A surface that mixes acidic and nonpolar side chains sets a binder two tasks at once: it must cover the greasy groups while leaving the carboxylates access to water or to a polar partner. Such a surface was the site here, on a helix-turn-helix transcriptional regulator from Comamonadaceae, and the binder was a nanobody (VHH). All structures and binding outcomes below were computed predictions from a model, not experimental measurements.

Target sequence: MKDVSEQQLAKAVGAAISKARVQCGLTQDQAAEALEIGPEAISRMERGVVVPSLARLVEFAELFKCPVETFFNKATGLTDDNANAIAQHLNKLSRADRQFVLELVEKTCEHLARK

Starting nanobody: QVKLQESGGGLVQPGESLTLSCAVSVRGFIGYDVGWYRQAPGKQREMVASITVPGITNYLDSVKGRFTVSRDNTKNTVKLQMNSLKPEDTAIYYCNANRIRLGLLSDYWGQGTQVTVSS

Predicted complex (target, then binder):
Amino acid sequence: MKDVSEQQLAKAVGAAISKARVQCGLTQDQAAEALEIGPEAISRMERGVVVPSLARLVEFAELFKCPVETFFNKATGLTDDNANAIAQHLNKLSRADRQFVLELVEKTCEHLARK
Amino acid sequence: QVKLQESGGGLVQPGESLTLSCAVSVRGFIGYDVGWYRQAPGKQREMVASITVPGITNYLDSVKGRFTVSRDNTKNTVKLQMNSLKPEDTAIYYCNANRIRLGLLSDYWGQGTQVTVSS
Repeated sequence: MKDVSEQQLAKAVGAAISKARVQCGLTQDQAAEALEIGPEAISRMERGVVVPSLARLVEFAELFKCPVETFFNKATGLTDDNANAIAQHLNKLSRADRQFVLELVEKTCEHLARK
Repeated sequence: QVKLQESGGGLVQPGESLTLSCAVSVRGFIGYDVGWYRQAPGKQREMVASITVPGITNYLDSVKGRFTVSRDNTKNTVKLQMNSLKPEDTAIYYCNANRIRLGLLSDYWGQGTQVTVSS
């Protein structure tokens, strides 16, 4: 049996697939038809019972017209949330001030990555 | 085997309407972006109207408001309603179905149907 953290990851990825499918306007049966697989296979992957292969995730992204990384955003949480927070701060600034902050971020990241 | 068959072309007067239809014989039709292109003599083929898997439509600027693209995923058909036809709409109209799967493009075309609008 897989540990609880792997089960939680599978469920988060499956939920992201389901959300992208619904936003694309496809039923599970329609997605299954498009990929030439059974609709139960779609349901199992969306519920996190079956872990999709990398190739399958690419096929979902191509079908739903979304970036494949979308399926991992909630599961990781770190990059998307932090990037949004930084973007909100930058949006309040002039173009010149944005450039200053970008240079500061770059230098700080380079310094910290040397540890 | 994949086949696209257009129908509905013909000779009409300016201001009249035509409906083009395309029967698409492909497995997993719902997974294809579909659309209509046209080619007038001496000109390059141009996109006229498209409809994606999510249902997003796109139109050539000169046909917006006059043409409407639609698809029927149960009958595997694509239609183009052409209203207020003008002589400059005269062309061969081609049906297209395409998708990318694991980075590989599938790109299928019909043989075309002639639309002639008298000047």

Residues are numbered sequentially along each chain, without an antibody numbering scheme. The target site comprised helical residues C24, Q30, E33, A34, L35, A55, R56, V58, E59, E62 and L63, and loop residues G25, L26, E36 and K65. All three binding loops of the starting nanobody reached it: CDR1 through R27, I30 and D33, CDR2 through V53 and P54, and CDR3 through residues 99 to 103. Every mutation was made in the nanobody, on the best design so far.

## Variant 1: positions 56, 104 and 107

The first variant combined I to T at position 56, L to R at position 104 and D to E at position 107. By the model, it was more likely to bind than the starting design, and all three mutations were carried forward. None of these residues, the first in CDR2 and the others in CDR3, touched the target steadily before or after, so contacts did not explain the gain. Two nonpolar side chains became polar and an arginine was added near an acidic site, either of which might have helped, but no single mutation could be credited.

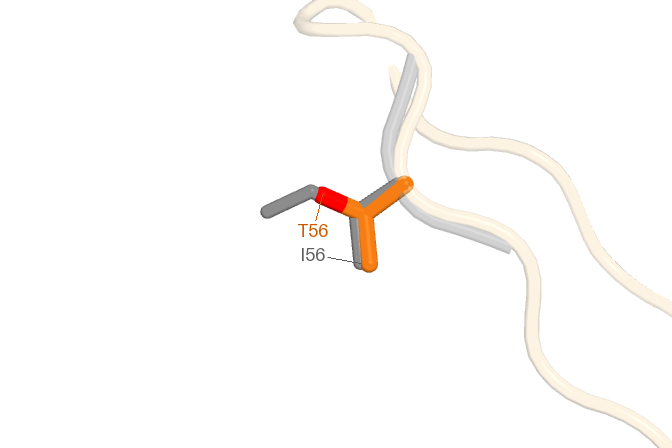
I to T at position 56, with the old side chain in gray and the new one in orange; target residues, blue in these close-ups, are too distant to appear. Each close-up shows one of several predicted models, with close polar atoms joined by dashes; the text follows the consensus of the predictions, so the two can differ.

## Variant 2: position 106

S to T at position 106 left the predicted likelihood of binding about the same, and the mutation was not kept. Neither residue at this CDR3 position made a lasting contact with the target, so the extra methyl group apparently had little to act on.

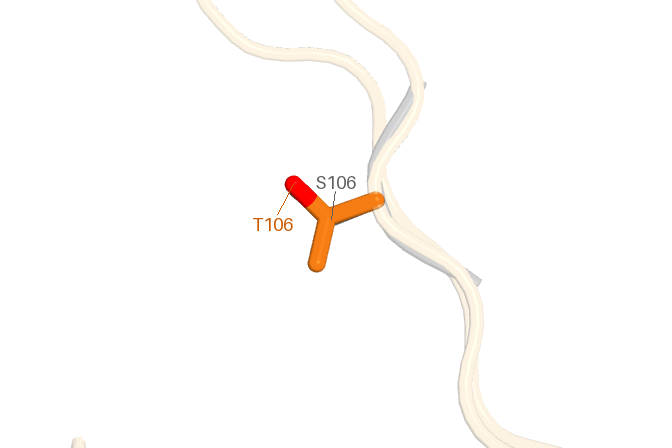
S to T at position 106, with no target residue near enough to be drawn.

## Variant 3: positions 53, 54 and 102

With V to L at position 53, P to W at position 54 and L to H at position 102, the nanobody was far less likely to bind, by the model, and the variant was discarded. In CDR2, V53 had rested on target L26, and P54 on target C24 and K65. In CDR3, L102 had lain against target A55, V58 and E59 while its backbone hydrogen-bonded to E62. The model could not place the variant with confidence, so its contacts were unknown. Added bulk in CDR2, loss of the rigid proline or a more polar residue at 102 could each have contributed.

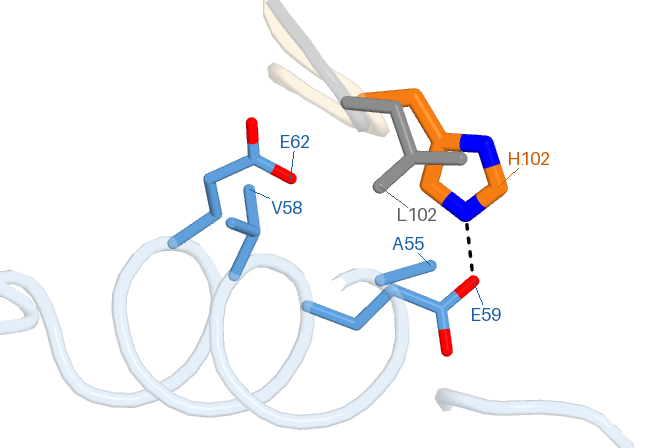
L to H at position 102, shown with target A55, V58, E59 and E62.

## Variant 4: positions 33, 102 and 103

D to F at position 33, L to M at position 102 and G to N at position 103 together made binding much less likely in the model, and none was retained. Nanobody D33 had formed a salt bridge with target K65, which phenylalanine cannot do, and the backbones of L102 and G103 had both hydrogen-bonded to target E62. No reliable binding geometry emerged for the variant, and the cost could not be divided among the three mutations.

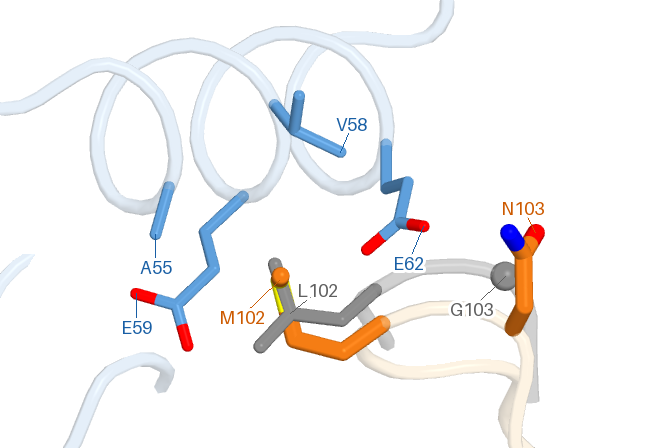
L to M at position 102 and G to N at position 103, beside target A55, V58, E59 and E62.

## Variant 5: position 102

L to K at position 102, made alone, gave a design that the model found less likely to bind, so leucine stayed. The lysine kept the backbone hydrogen bond to target E62 and still lay against E59, but it lost the contacts with A55 and V58 and formed no salt bridge. Despite the nearby glutamates, this position seemed to need a side chain that fitted the small nonpolar patch more than it needed a positive charge.

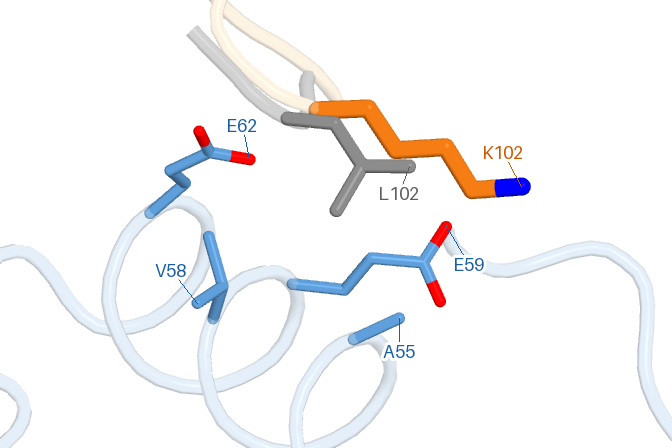
L to K at position 102, with target A55, V58, E59 and E62.

## Variant 6: position 28

After G to A at position 28, the nanobody was more likely to bind, by the model, and this became the best design so far. The CDR1 glycine had only grazed target E33 and A34, whereas alanine sat against A34 and E36. Nanobody V53 also gained a contact with target L63. The methyl group probably filled a small gap where the target helix ends, and may also have made the nanobody loop less flexible.

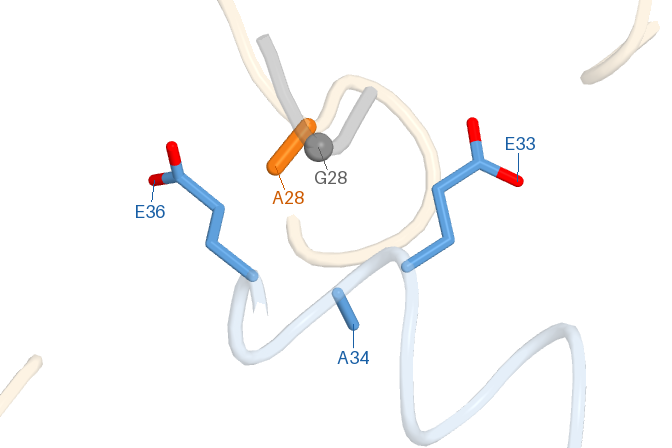
G to A at position 28, next to target E33, A34 and E36.

## Variant 7: position 27

The model judged R to K at position 27 about as likely to bind as the best design so far, and arginine was retained. Lysine preserved the salt bridge from CDR1 to target E36 and also lay against that residue. Either long, positively charged side chain appeared able to serve this glutamate.

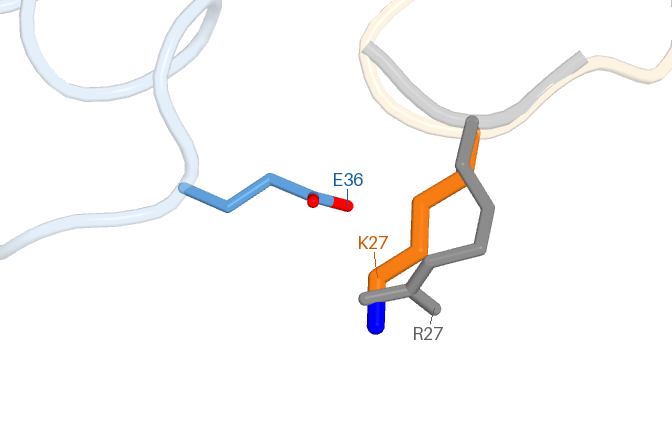
R to K at position 27, shown with target E36.

## Variant 8: position 102

L to F at position 102 lowered the modelled likelihood of binding and was not adopted. Phenylalanine touched the same target residues as leucine, A55, V58 and E59, and kept the backbone hydrogen bond to E62. Elsewhere, nanobody I30 lost target L26, V53 lost L63, and P54 exchanged K65 for G25. The local contacts did not explain the decline, although a flat ring may fit the patch less well than a branched chain. Taken with the lysine result, this suggested that shape mattered as well as nonpolar character.

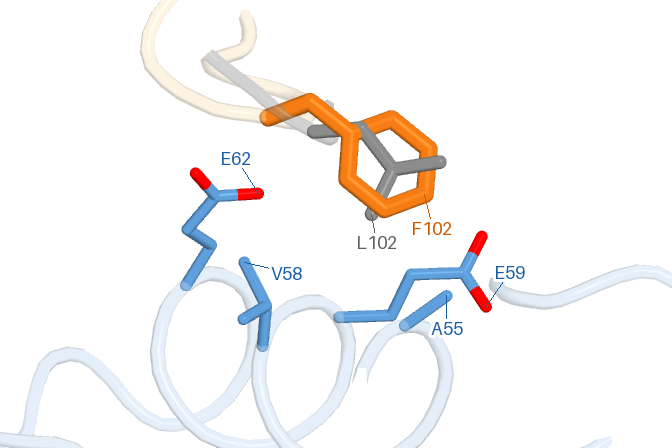
L to F at position 102, against target A55, V58, E59 and E62.

## Variant 9: position 30

A nanobody carrying I to G at position 30 was less likely to bind, by the model, and was set aside. The CDR1 isoleucine had spanned target L26, Q30, E33 and A34, while glycine merely brushed A34. Nanobody P54 also lost its contact with target K65. Removing the side chain presumably uncovered a stretch of helix that isoleucine had fitted well.

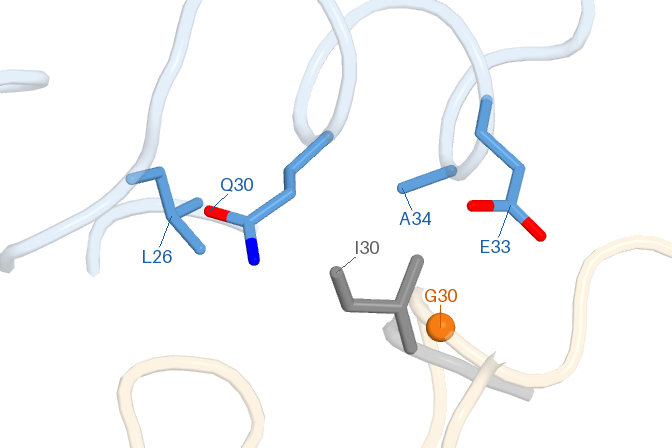
I to G at position 30, with target L26, Q30, E33 and A34.

## Variant 10: position 55

G to N at position 55 made the design more likely to bind in the model, and it was carried forward. Neither residue at this CDR2 position held a steady contact with the target. The neighboring P54, however, gained target G25 and L26 and lost K65, while I30 lost L26 and V53 lost L63. Asparagine may have acted indirectly by reshaping the CDR2 turn. Similar shifts had accompanied the decline in variant 8, so these contacts alone did not account for the gain.

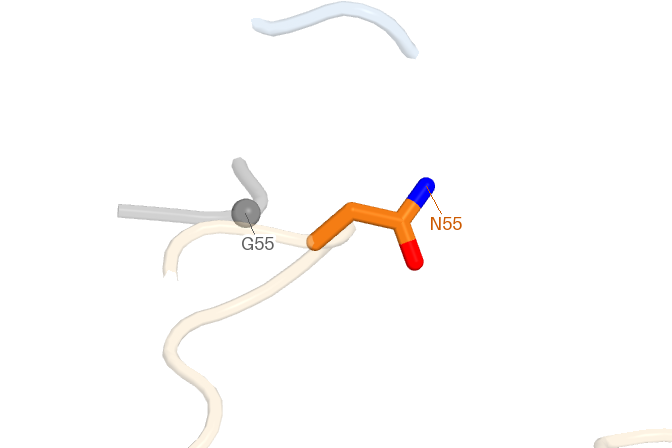
G to N at position 55, where no target residue lies close enough to be shown.

## Variant 11: positions 28, 53 and 98

This variant combined A to S at position 28, V to P at position 53 and N to S at position 98. It was less likely to bind, by the model, and was not kept. S28 still touched target A34 and added hydrogen bonds to E36 and the backbone of E33, and I30 regained target L26. In CDR2, P53 only skimmed target C24 and L26, where valine had rested on L26, and P54 lost C24. Position 98 had no steady contact in either form. Looser CDR2 packing may have outweighed the new hydrogen bonds, but the mutations were not tested separately.

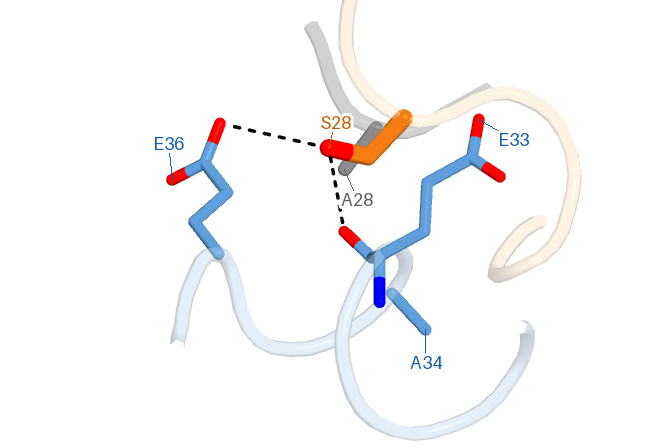
A to S at position 28, beside target E33, A34 and E36.

## Variant 12: position 52

T to Q at position 52 made no appreciable difference to the modelled chance of binding, so threonine remained. This CDR2 residue had been in only marginal contact with target K65, and glutamine had no steady partner. That marginal contact seemed to contribute little.

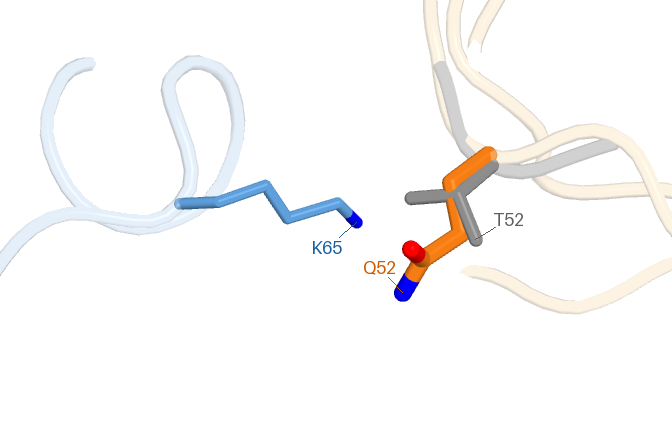
T to Q at position 52, shown with target K65.

## Variant 13: positions 31, 102 and 103

When G to S at position 31 was combined with L to V at position 102 and G to A at position 103, predicted binding became far less likely, and the variant was dropped. S31 pressed on target A34, where glycine had only lightly touched A34 and L63, and nanobody R99 lost its hydrogen bond to the A34 backbone. The shorter V102 kept target E59 but no longer reached A55 or V58. Both backbone hydrogen bonds to E62 survived, so they were not sufficient by themselves. Crowding at 31 and lost packing at 102 were plausible causes, though neither was isolated.

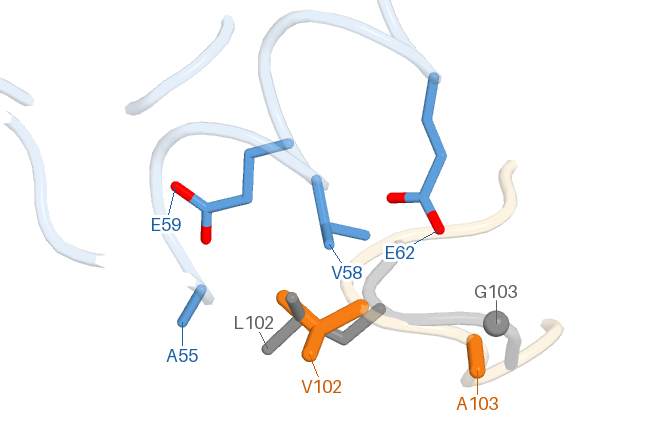
L to V at position 102 and G to A at position 103, with target A55, V58, E59 and E62.

## Variant 14: positions 27, 101 and 103

R to T at position 27, R to S at position 101 and G to D at position 103 produced a design far less likely to bind, by the model, and none was kept. T27 replaced the salt bridge to target E36 with a hydrogen bond. R101 had lain against target L35 and E59, hydrogen-bonded to the L35 backbone and formed a salt bridge with E59, albeit close to the like-charged R56. Serine made only faint contact with E59 and E62. D103 kept the backbone hydrogen bond but brought its negative charge near E62. All three mutations made the nanobody more negative against an acidic surface, which probably explained their joint cost.

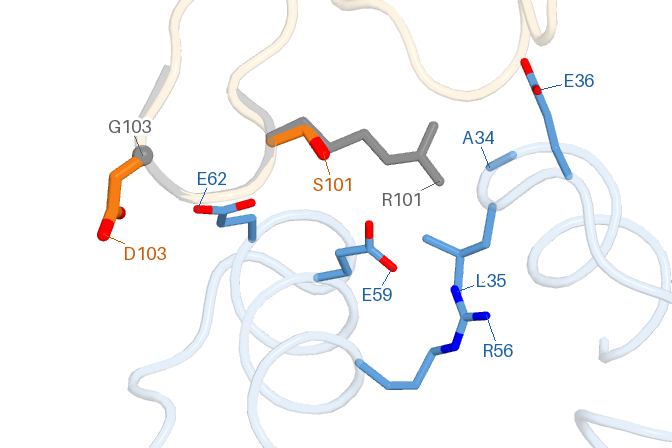
R to S at position 101 and G to D at position 103, among target A34, L35, E36, R56, E59 and E62.

## Variant 15: position 103

With G to R at position 103, the nanobody was about as likely to bind as before, by the model, and glycine was retained. The backbone hydrogen bond to target E62 persisted, and the arginine added no salt bridge. This position therefore seemed to work through its backbone and to have room for a large side chain, so the loss of glycine as such was unlikely to explain variants 4, 13 and 14.

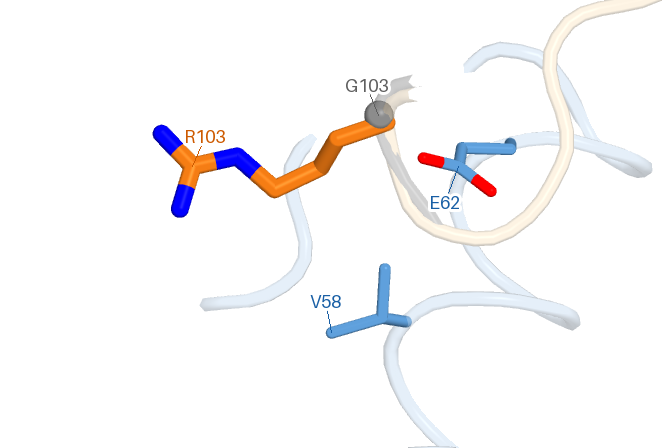
G to R at position 103, near target V58 and E62.

## Variant 16: position 30

I to Y at position 30 left the design much less likely to bind in the model, and isoleucine stayed. Tyrosine still touched target Q30 and E33 but lost A34. Its ring was probably too large to settle against the helix as isoleucine had. Since glycine had also fared worse, though less severely, a medium-sized nonpolar residue appeared to suit this position.

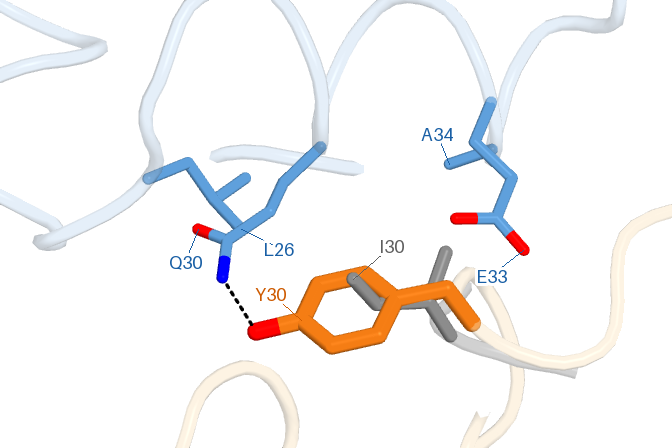
I to Y at position 30, with target L26, Q30, E33 and A34.

## Variant 17: position 31

By the model, G to Y at position 31 made binding far less likely, and the mutation was not kept. The CDR1 glycine had just reached target A34 and L63, and with tyrosine the model found no dependable arrangement of the complex. Serine here had also been part of a much poorer variant, so the light contact of glycine may have reflected a tight space with little room for a side chain.

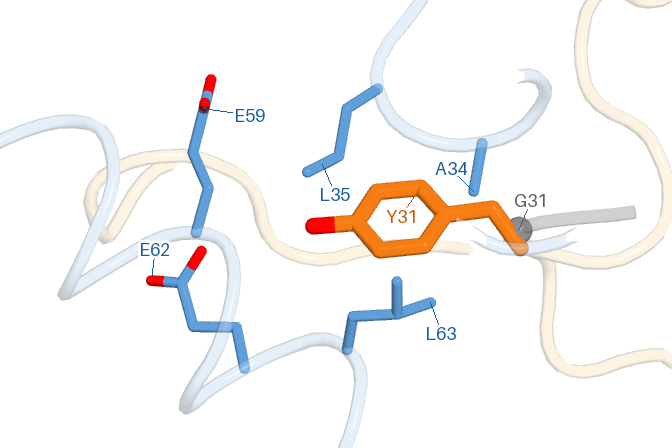
G to Y at position 31, shown with target A34, L35, E59, E62 and L63.

## The final design

The best design overall was variant 10. It carried G to A at position 28, G to N at position 55, I to T at position 56, L to R at position 104 and D to E at position 107. By the model, it was far more likely to bind than the starting nanobody, and its interface was predicted with confidence. Of the five new residues, only A28 contacted the target steadily.

Final sequence: QVKLQESGGGLVQPGESLTLSCAVSVRAFIGYDVGWYRQAPGKQREMVASITVPNTTNYLDSVKGRFTVSRDNTKNTVKLQMNSLKPEDTAIYYCNANRIRLGRLSEYWGQGTQVTVSS

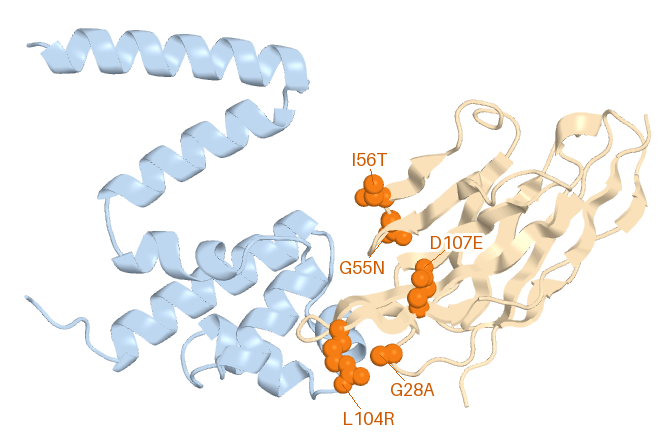
The whole final complex, with the target in pale blue, the nanobody in pale orange and the side chains that differ from the start as orange spheres.

## What the predictions favored

The predictions favored closely fitted nonpolar side chains on the nanobody: leucine at 102 against target A55, V58 and E59, isoleucine at 30 against Q30, E33 and A34, and alanine at 28 against A34 and E36. V53 and P54 covered the target segment from C24 to L26, and glycine was the safest choice at 31. Away from direct contact, the model preferred N55 and the combination of T56, R104 and E107.

Charged partners completed the modelled interface, with arginine or lysine at 27 for target E36, R101 for E59 and D33 for K65, although the last two were only changed alongside other mutations. R99 and R101 hydrogen-bonded to the target backbone at A34 and L35. Target E62 was held by the backbone of residues 102 and 103, with I100 lying against it.

The predictions argued against aromatic rings at 30, 31 and 102, against removing the side chain at 30, and against lysine at 102. With less certainty, because the evidence came from combined mutations, they also argued against shortening 102, disturbing the valine and proline of CDR2, giving up the positive charges at 27 and 101, and placing an acid beside target E62.